Target, a DUF3224 domain-containing protein from an Acidobacteriota bacterium: MASSGEYSFTRTGFTLTETSPGVLTHVTSFEGSATEFNAPLGSLSYSQPLSEGGASSGTCTWVAKTILEDGTVLADIAHGTFERIGMELRVRIKLNHDLSDGRKLRTEGILNHADGSWTGTYVEVS

Starting design, a 65-residue minibinder: SNKTFPYELLFPLSKGEDYYDFVAIDQKGELVVVRVIVDEDGHASIEVLEDISDETREEIRRRLQ

Backbone model:
Amino acid sequence: MASSGEYSFTRTGFTLTETSPGVLTHVTSFEGSATEFNAPLGSLSYSQPLSEGGASSGTCTWVAKTILEDGTVLADIAHGTFERIGMELRVRIKLNHDLSDGRKLRTEGILNHADGSWTGTYVEVS
Amino acid sequence: SNKTFPYELLFPLSKGEDYYDFVAIDQKGELVVVRVIVDEDGHASIEVLEDISDETREEIRRRLQ
């Protein structure tokens, strides 16, 4: 029986870096809460070539740490996709996570650039 | 060696042959319009556009509602 829950993050900072000519990499920091995880803290990153005019979808990476109820600190590395919803400020983000305790999660959520909120759900998939 | 810029690019507005305009967030959390300019070597620079046309302001207003 797989565990599931919700998460709610708030943007705490961001940087934009030219990582190669004409390629801008966004890194956005988040902190928040989740059902079984205390104090998750991480960064979401993605890169876009400017020649593509700010494409509405692509791949992204999440690198984070979180704390279990018993105080154990876990590393969390995830890869997945982003997709801007229409021409609005909302971005759908889907990630596959590898936690340092061996668990794997799948998440799906919405990042709203208007207020910096990123909320969604997770399920344990192994 | 990597060049950084103090903006989060949100969505595209317009583009030309060697530039791309975006609505972005600055370090204060305020919405700004920036122009990303690509030089002959492909490198980006970014400037804030302070005199935004009425047409552009209306487009931004529509997408934020």
């Amino acid at each position: 029986m797989a565990s599931s829950g919700e998460y709610s993050f708030t943007r705490t900072g961001f940087t934009l870096t030219e990582t190669s000519p004409g390629v801008l990499t966004h890194v956005t920091s988040f902190e928040g809460s989740a059902t079984e995880f205390n104090a998750p803290l991480g960064s979401l990153s993605y890169s876009q070539p400017l020649s593509e005019g700010g494409a509405s979808s692509g791949t992204c990476t999440w690198v984070a740490k979180t704390i279990l109820e018993d105080g154990t600190v876990l590393a969390d590395i995830a890869h997945g996709t982003f997709e801007r919803i229409g021409m609005e400020l909302r971005v759908r983000i889907k990630l596959n996570h590898d936690l340092s305790d061996g668990r794997k999660l799948r998440t799906e959520g919405i990042l709203n650039h208007a207020d910096g909120s990123w909320t969604g759900t997770y399920v344990e998939v192994s | 060696s990597n060049k950084t810029f103090p903006y989060e690019l949100l969505f595209p507005l317009s583009k030309g042959e060697d530039y791309y305009d975006f609505v972005a967030i600055d370090q204060k959390g305020e919405l700004v319009v920036v122009r990303v300019i690509v030089d002959e070597d492909g490198h980006a620079s970014i400037e804030v556009l302070e005199d935004i046309s009425d047409e552009t302001r209306e487009e931004i207003r529509r997408r934020l509602q």

The site spans target strands bearing R11, F14, L16, T17, E18, T19, L24, H26, T28 and R84, and target loops bearing P21, G22, L50, S51, G53, G54, M87, E88, L89 and H113. All structures and outcomes here are predicted by a model, and none comes from an experiment.

Each candidate makes one substitution in the reference, the best binder design so far. The starting design is the first reference, and a substitution carries forward only if it improves predicted binding.

## Candidate 1: K3Y

Binder loop residue K3 shares a backbone hydrogen bond with target E18. In the model, can the K3Y variant out-bind the reference?

Prediction: No, it falls short. Y3 keeps the bond and adds packing against target E18, but binder T4 loses contact with target T17. Accommodating the ring may shift the neighbouring residue.

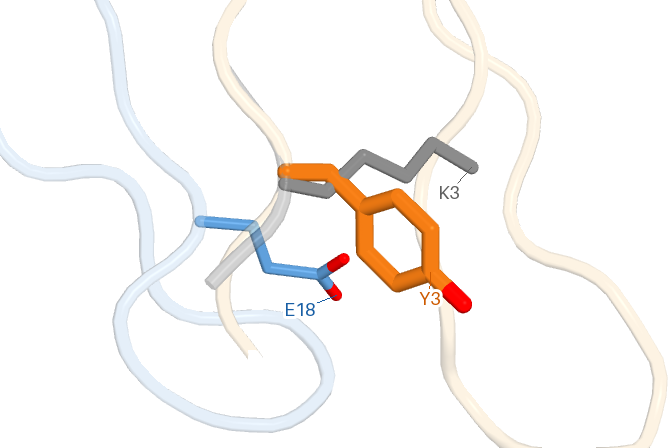
K3Y beside target E18, with the old side chain in gray, the new one in orange and the target in blue. These views use one predicted model apiece and draw its polar contacts as dashes; the text counts only contacts that most of the models share.

## Candidate 2: Y7K

Binder Y7, in a loop, only grazes target F14, T15 and L16. What is Y7K expected to do to binding?

Prediction: Likely diminish it greatly. The model no longer places the binder with confidence. Such light contacts do not explain so large a loss; perhaps the tyrosine supports the binder's own shape.

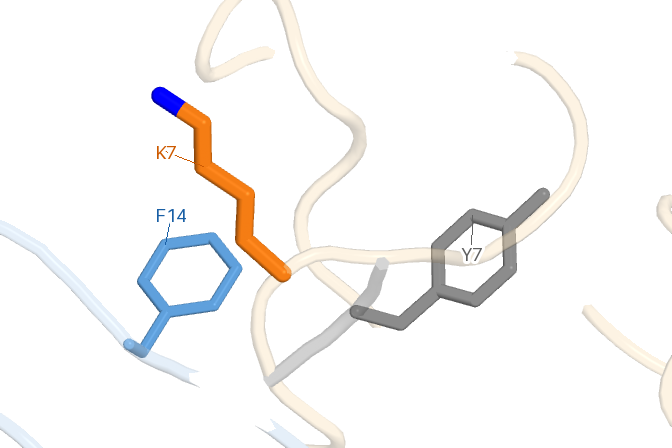
Y7K near target F14, with the variant laid onto the reference's pose.

## Candidate 3: F5Y

Binder loop residue F5 rests against target L16, and their backbones share a hydrogen bond. Is F5Y predicted to make this a weaker binder?

Prediction: Yes, weaker. Y5 retains the backbone bond but loses the packing. The only chemical addition is a hydroxyl, which suggests that a polar group on this ring is unwelcome.

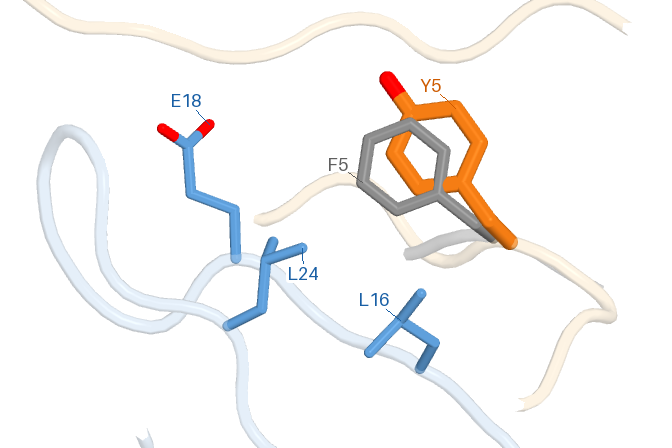
F5Y with target L16, E18 and L24.

## Candidate 4: L10Y

In the binder's first strand, L10 lies against target L89 and H113, and its backbone hydrogen-bonds to target R84. Can the modelled L10Y variant out-bind the reference?

Prediction: No, it falls short. Y10 keeps these contacts and adds a hydrogen bond to the backbone of target H113. The contacts leave the loss unexplained, though leucine may fit the space better.

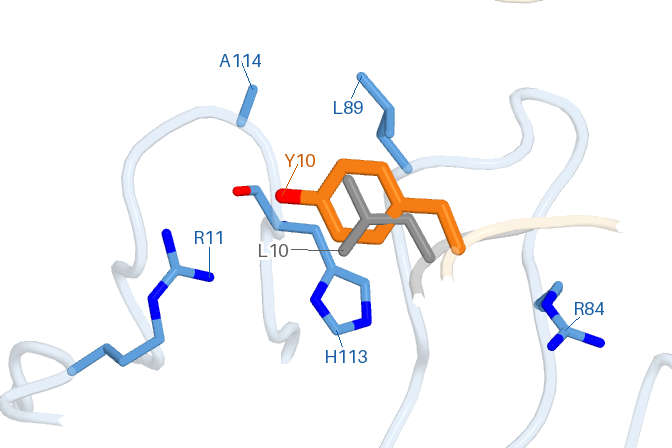
L10Y among target R11, R84, L89, H113 and A114.

## Candidate 5: P6D

Binder loop residue P6 just brushes target F14. What is the expected effect of P6D on binding?

Prediction: Likely nothing. D6 makes the same marginal contact, so proline's rigidity seems dispensable here and a negative charge tolerable.

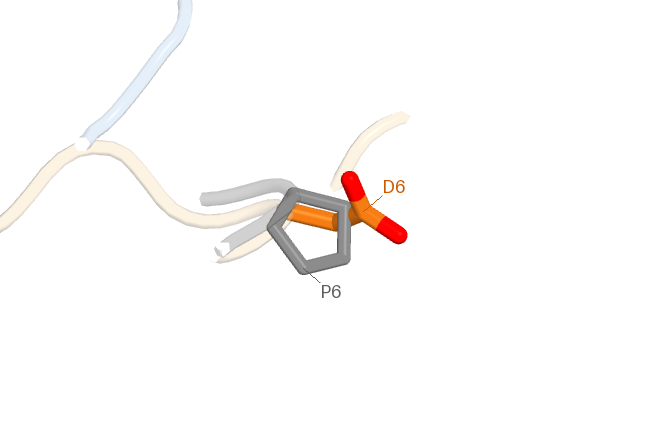
P6D, with no target residue close enough to draw.

## Candidate 6: F5H

Binder F5 meets target L16 through both packing and a backbone hydrogen bond. Does F5H weaken predicted binding?

Prediction: Yes, it does. H5 keeps both interactions, packs against target E18, and gains hydrogen bonds with target T15 and E18. Binder K3 also gains packing on E18, while binder H43 loses its packing on target E18 and P21. As with tyrosine, a more polar ring seems less suitable, here perhaps because it competes with existing contacts.

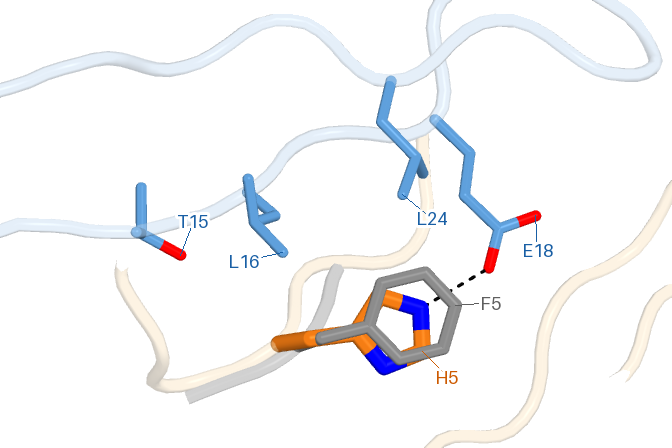
F5H with target T15, L16, E18 and L24.

## Candidate 7: P12Q

P12, in the binder's first strand, scarcely reaches target G53 and G54. In the model, can the P12Q variant out-bind the reference?

Prediction: Yes, it can. Q12 settles against both glycines. Glycine leaves the target's backbone exposed, and a longer, flexible, polar side chain plausibly suits that surface. P12Q becomes part of the reference.

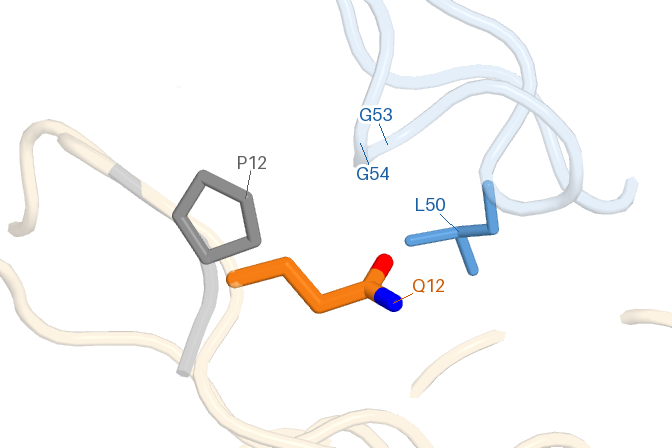
P12Q beside target L50, G53 and G54.

## Candidate 8: E8F

Binder E8, also in the first strand, sits against target F14 and H113. What is E8F expected to do to binding?

Prediction: Likely enhance it. F8 keeps both partners and adds target H26. A hydrophobic side chain probably suits this cluster of rings better than a carboxylate, which is costly to shield from water. The reference now carries E8F/P12Q.

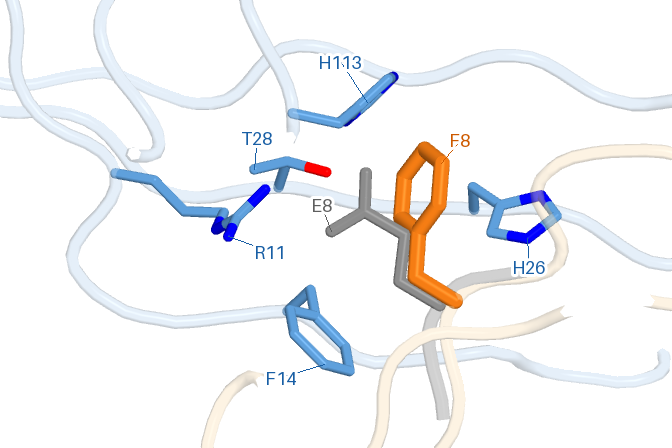
E8F among target R11, F14, H26, T28 and H113.

## Candidate 9: Q12F

Binder Q12 lies against target G53 and G54. Is Q12F predicted to make this a weaker binder?

Prediction: Yes, weaker. F12 touches the same glycines, so contact alone does not explain the difference. A rigid, nonpolar ring may match exposed backbone less well than glutamine's amide. Q12 stays.

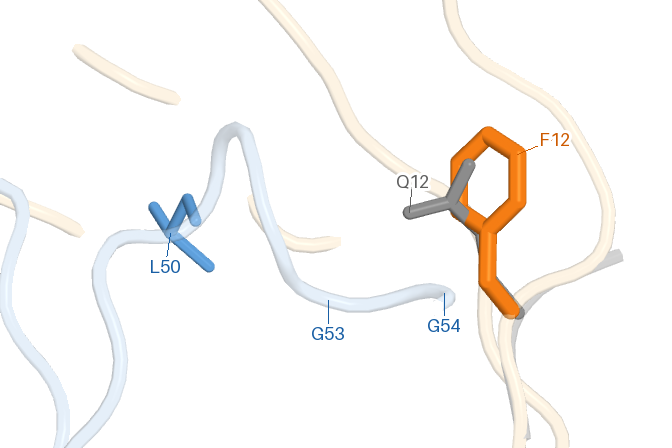
Q12F beside target L50, G53 and G54.

## Candidate 10: R63F

In the current reference, binder helix residue R63 packs against target E88 and forms a salt bridge with it. Can the modelled R63F variant out-bind the reference?

Prediction: No, it falls short. F63 rests on target M87 instead. Binder F11 also loses contact with target E88, while binder F8 gains target Y46. The new packing apparently cannot replace the charge pair and the other contacts with E88.

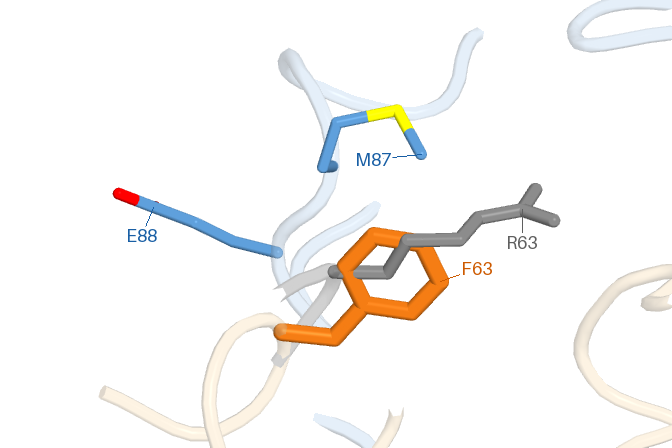
R63F with target M87 and E88.

## Candidate 11: F8P

Binder F8 nestles against target F14, H26 and H113. What is the expected effect of F8P on binding?

Prediction: Likely diminish it sharply. No reliable bound arrangement emerges. Proline removes the large side chain, restricts the backbone and lacks an amide hydrogen, so it probably disrupts both the packing and the strand.

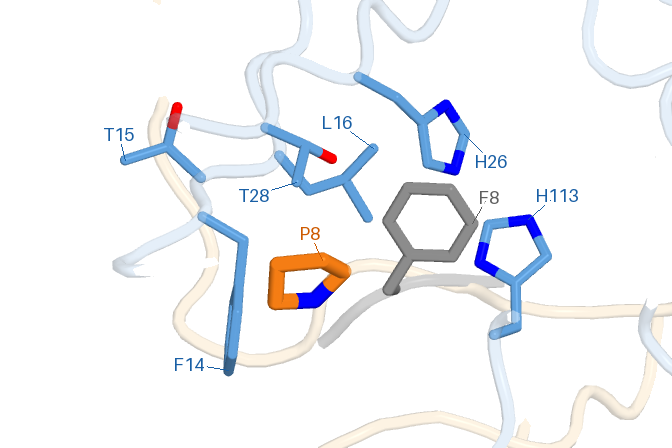
F8P with target F14, T15, L16, H26, T28 and H113.

## Candidate 12: F8M

The reference still has F8 against target F14, H26 and H113. Does F8M weaken predicted binding?

Prediction: No, binding is essentially unchanged. M8 keeps target F14 and H113 and trades H26 for target R11 and T28. The position seems to need hydrophobic bulk more than an aromatic ring. The tie leaves F8 in place.

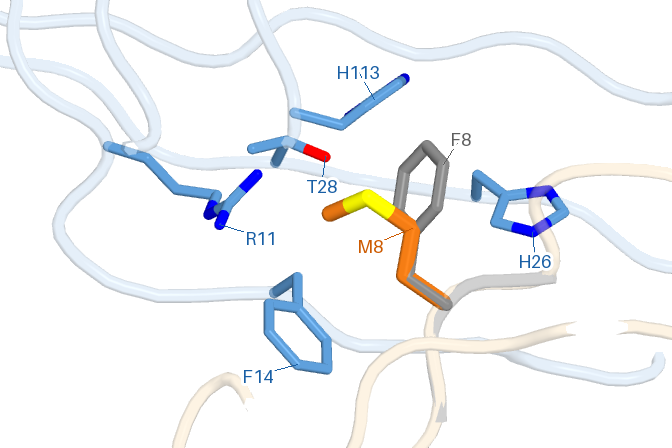
F8M among target R11, F14, H26, T28 and H113.

## Candidate 13: R62K

Binder helix residue R62 makes no lasting contact with the target. In the model, can the R62K variant out-bind the reference?

Prediction: No, it ties. K62 finds no steady partner either, and exchanging one positive side chain for another outside the interface presumably alters little.

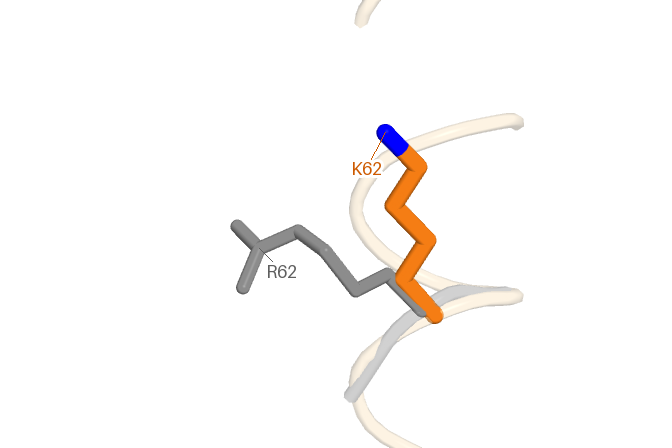
R62K, with no target residue near enough to show.

## Candidate 14: N2R

Binder N2, in the N-terminal loop, touches target T17 and E18. What is N2R expected to do to binding?

Prediction: Likely nothing. R2 keeps target T17 and exchanges E18 for target T19, forming no salt bridge despite the nearby glutamate. The trade appears to be an even one.

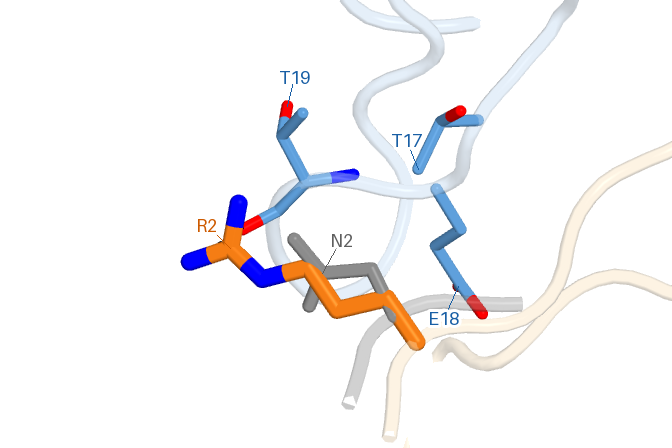
N2R alongside target T17, E18 and T19.

## Candidate 15: D41W

Binder loop residue D41 makes only glancing contact with target P21. Is D41W predicted to make this a weaker binder?

Prediction: No, binding is about the same. W41 also merely skims that proline. A large hydrophobic side chain seems to offer nothing where it has so little to pack against.

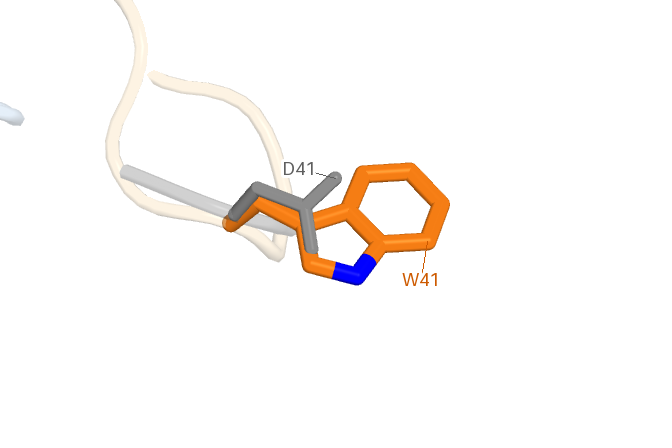
D41W, with no target residue within drawing range.

## Candidate 16: F22N

F22, in the binder's second strand, presses against target L50 and G53. Can the modelled F22N variant out-bind the reference?

Prediction: No, it falls short. N22 loses L50 and hardly reaches G53. Binder Q12 also loses its packing on target G53, and binder Y20 on target S51. The ring probably both covers the leucine and helps seat neighbouring side chains on this loop.

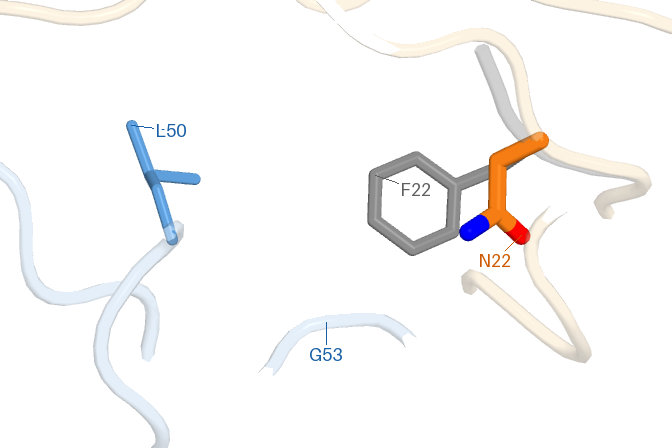
F22N with target L50 and G53.

## Candidate 17: R62D

Binder R62 has no steady partner on the target, and R62D reverses its charge. What is the expected effect on binding?

Prediction: Likely nothing. D62 likewise stays unengaged. Together with the lysine result, this suggests that charge matters little at this position.

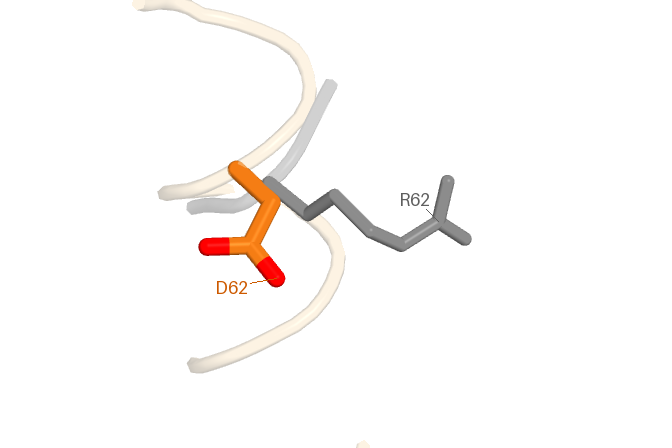
R62D, with no target residue close enough to appear.

## Candidate 18: V36M

V36, in the binder's third strand, contacts target L50. Does V36M weaken predicted binding?

Prediction: No, binding is essentially unchanged. M36 meets the same leucine and gains no other partner. Either hydrophobic side chain appears sufficient.

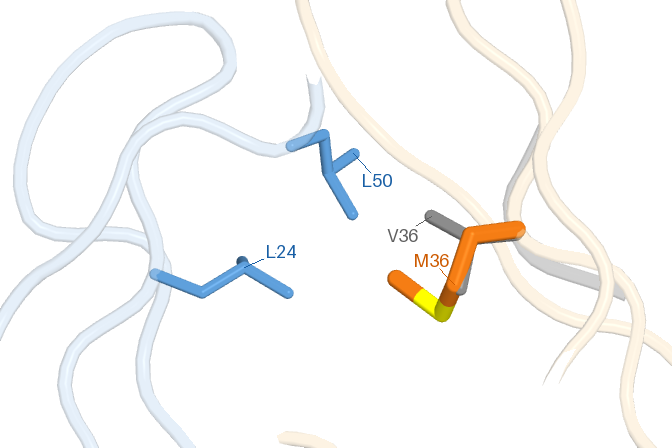
V36M near target L24 and L50.

## Candidate 19: G42L

G42, in the binder's fourth strand, shares a backbone hydrogen bond with target G22. In the model, can the G42L variant out-bind the reference?

Prediction: No, it ties. L42 preserves the bond and adds packing against target P21. That contact may be too small to matter, or may be offset by the loss of glycine's flexibility.

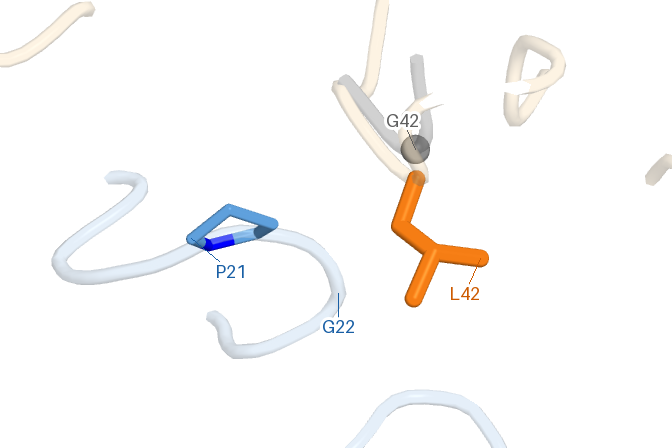
G42L beside target P21 and G22.

## The final design

The best design overall carries E8F/P12Q: SNKTFPYFLLFQLSKGEDYYDFVAIDQKGELVVVRVIVDEDGHASIEVLEDISDETREEIRRRLQ

It is predicted to bind far better than the starting design, and its interface is modelled with confidence.

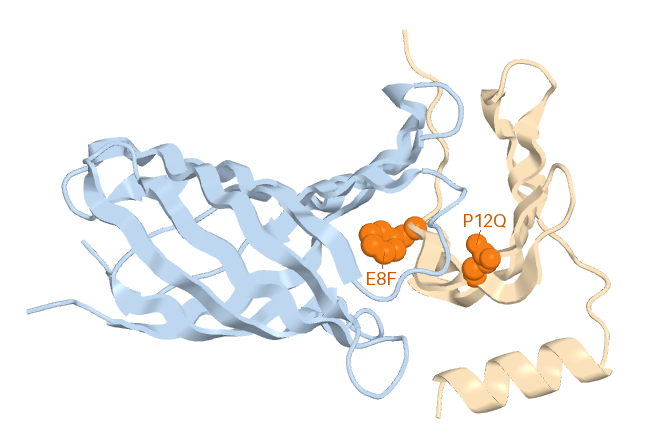
The final complex, with the target in pale blue, the binder in pale orange and the E8F/P12Q side chains as orange spheres.

## What this target wants from a binder

The predictions favor a sizeable hydrophobic side chain at binder position 8, against target F14 and H113, where phenylalanine and methionine serve about equally. Nearby, they prefer phenylalanine at position 5, on target L16, and leucine at position 10, on target L89 and H113. At the target loop containing L50, G53 and G54, they favor glutamine at binder position 12 and phenylalanine at 22, with either valine or methionine at 36. Arginine at binder position 63 supplies a positive partner for target E88.

Hydrogen bonds through the backbone of binder residues 3, 5, 9, 42 and 44 also tie the chains together. Binder T4, L9, F11, Y20, I25, Q27, H43 and L64 add packing, though their side-chain preferences are untested.

The predictions argue most strongly against proline at binder position 8 and lysine at 7, even though Y7 hardly meets the target. They also disfavor polar rings at 5, asparagine at 22, tyrosine at 3 or 10, and phenylalanine at 12 or 63. Binder positions 2, 6, 41, 42 and 62 tolerate the substitutions tried without benefiting. An added contact or hydrogen bond is no guarantee of better predicted binding, especially when neighbouring contacts are lost in exchange.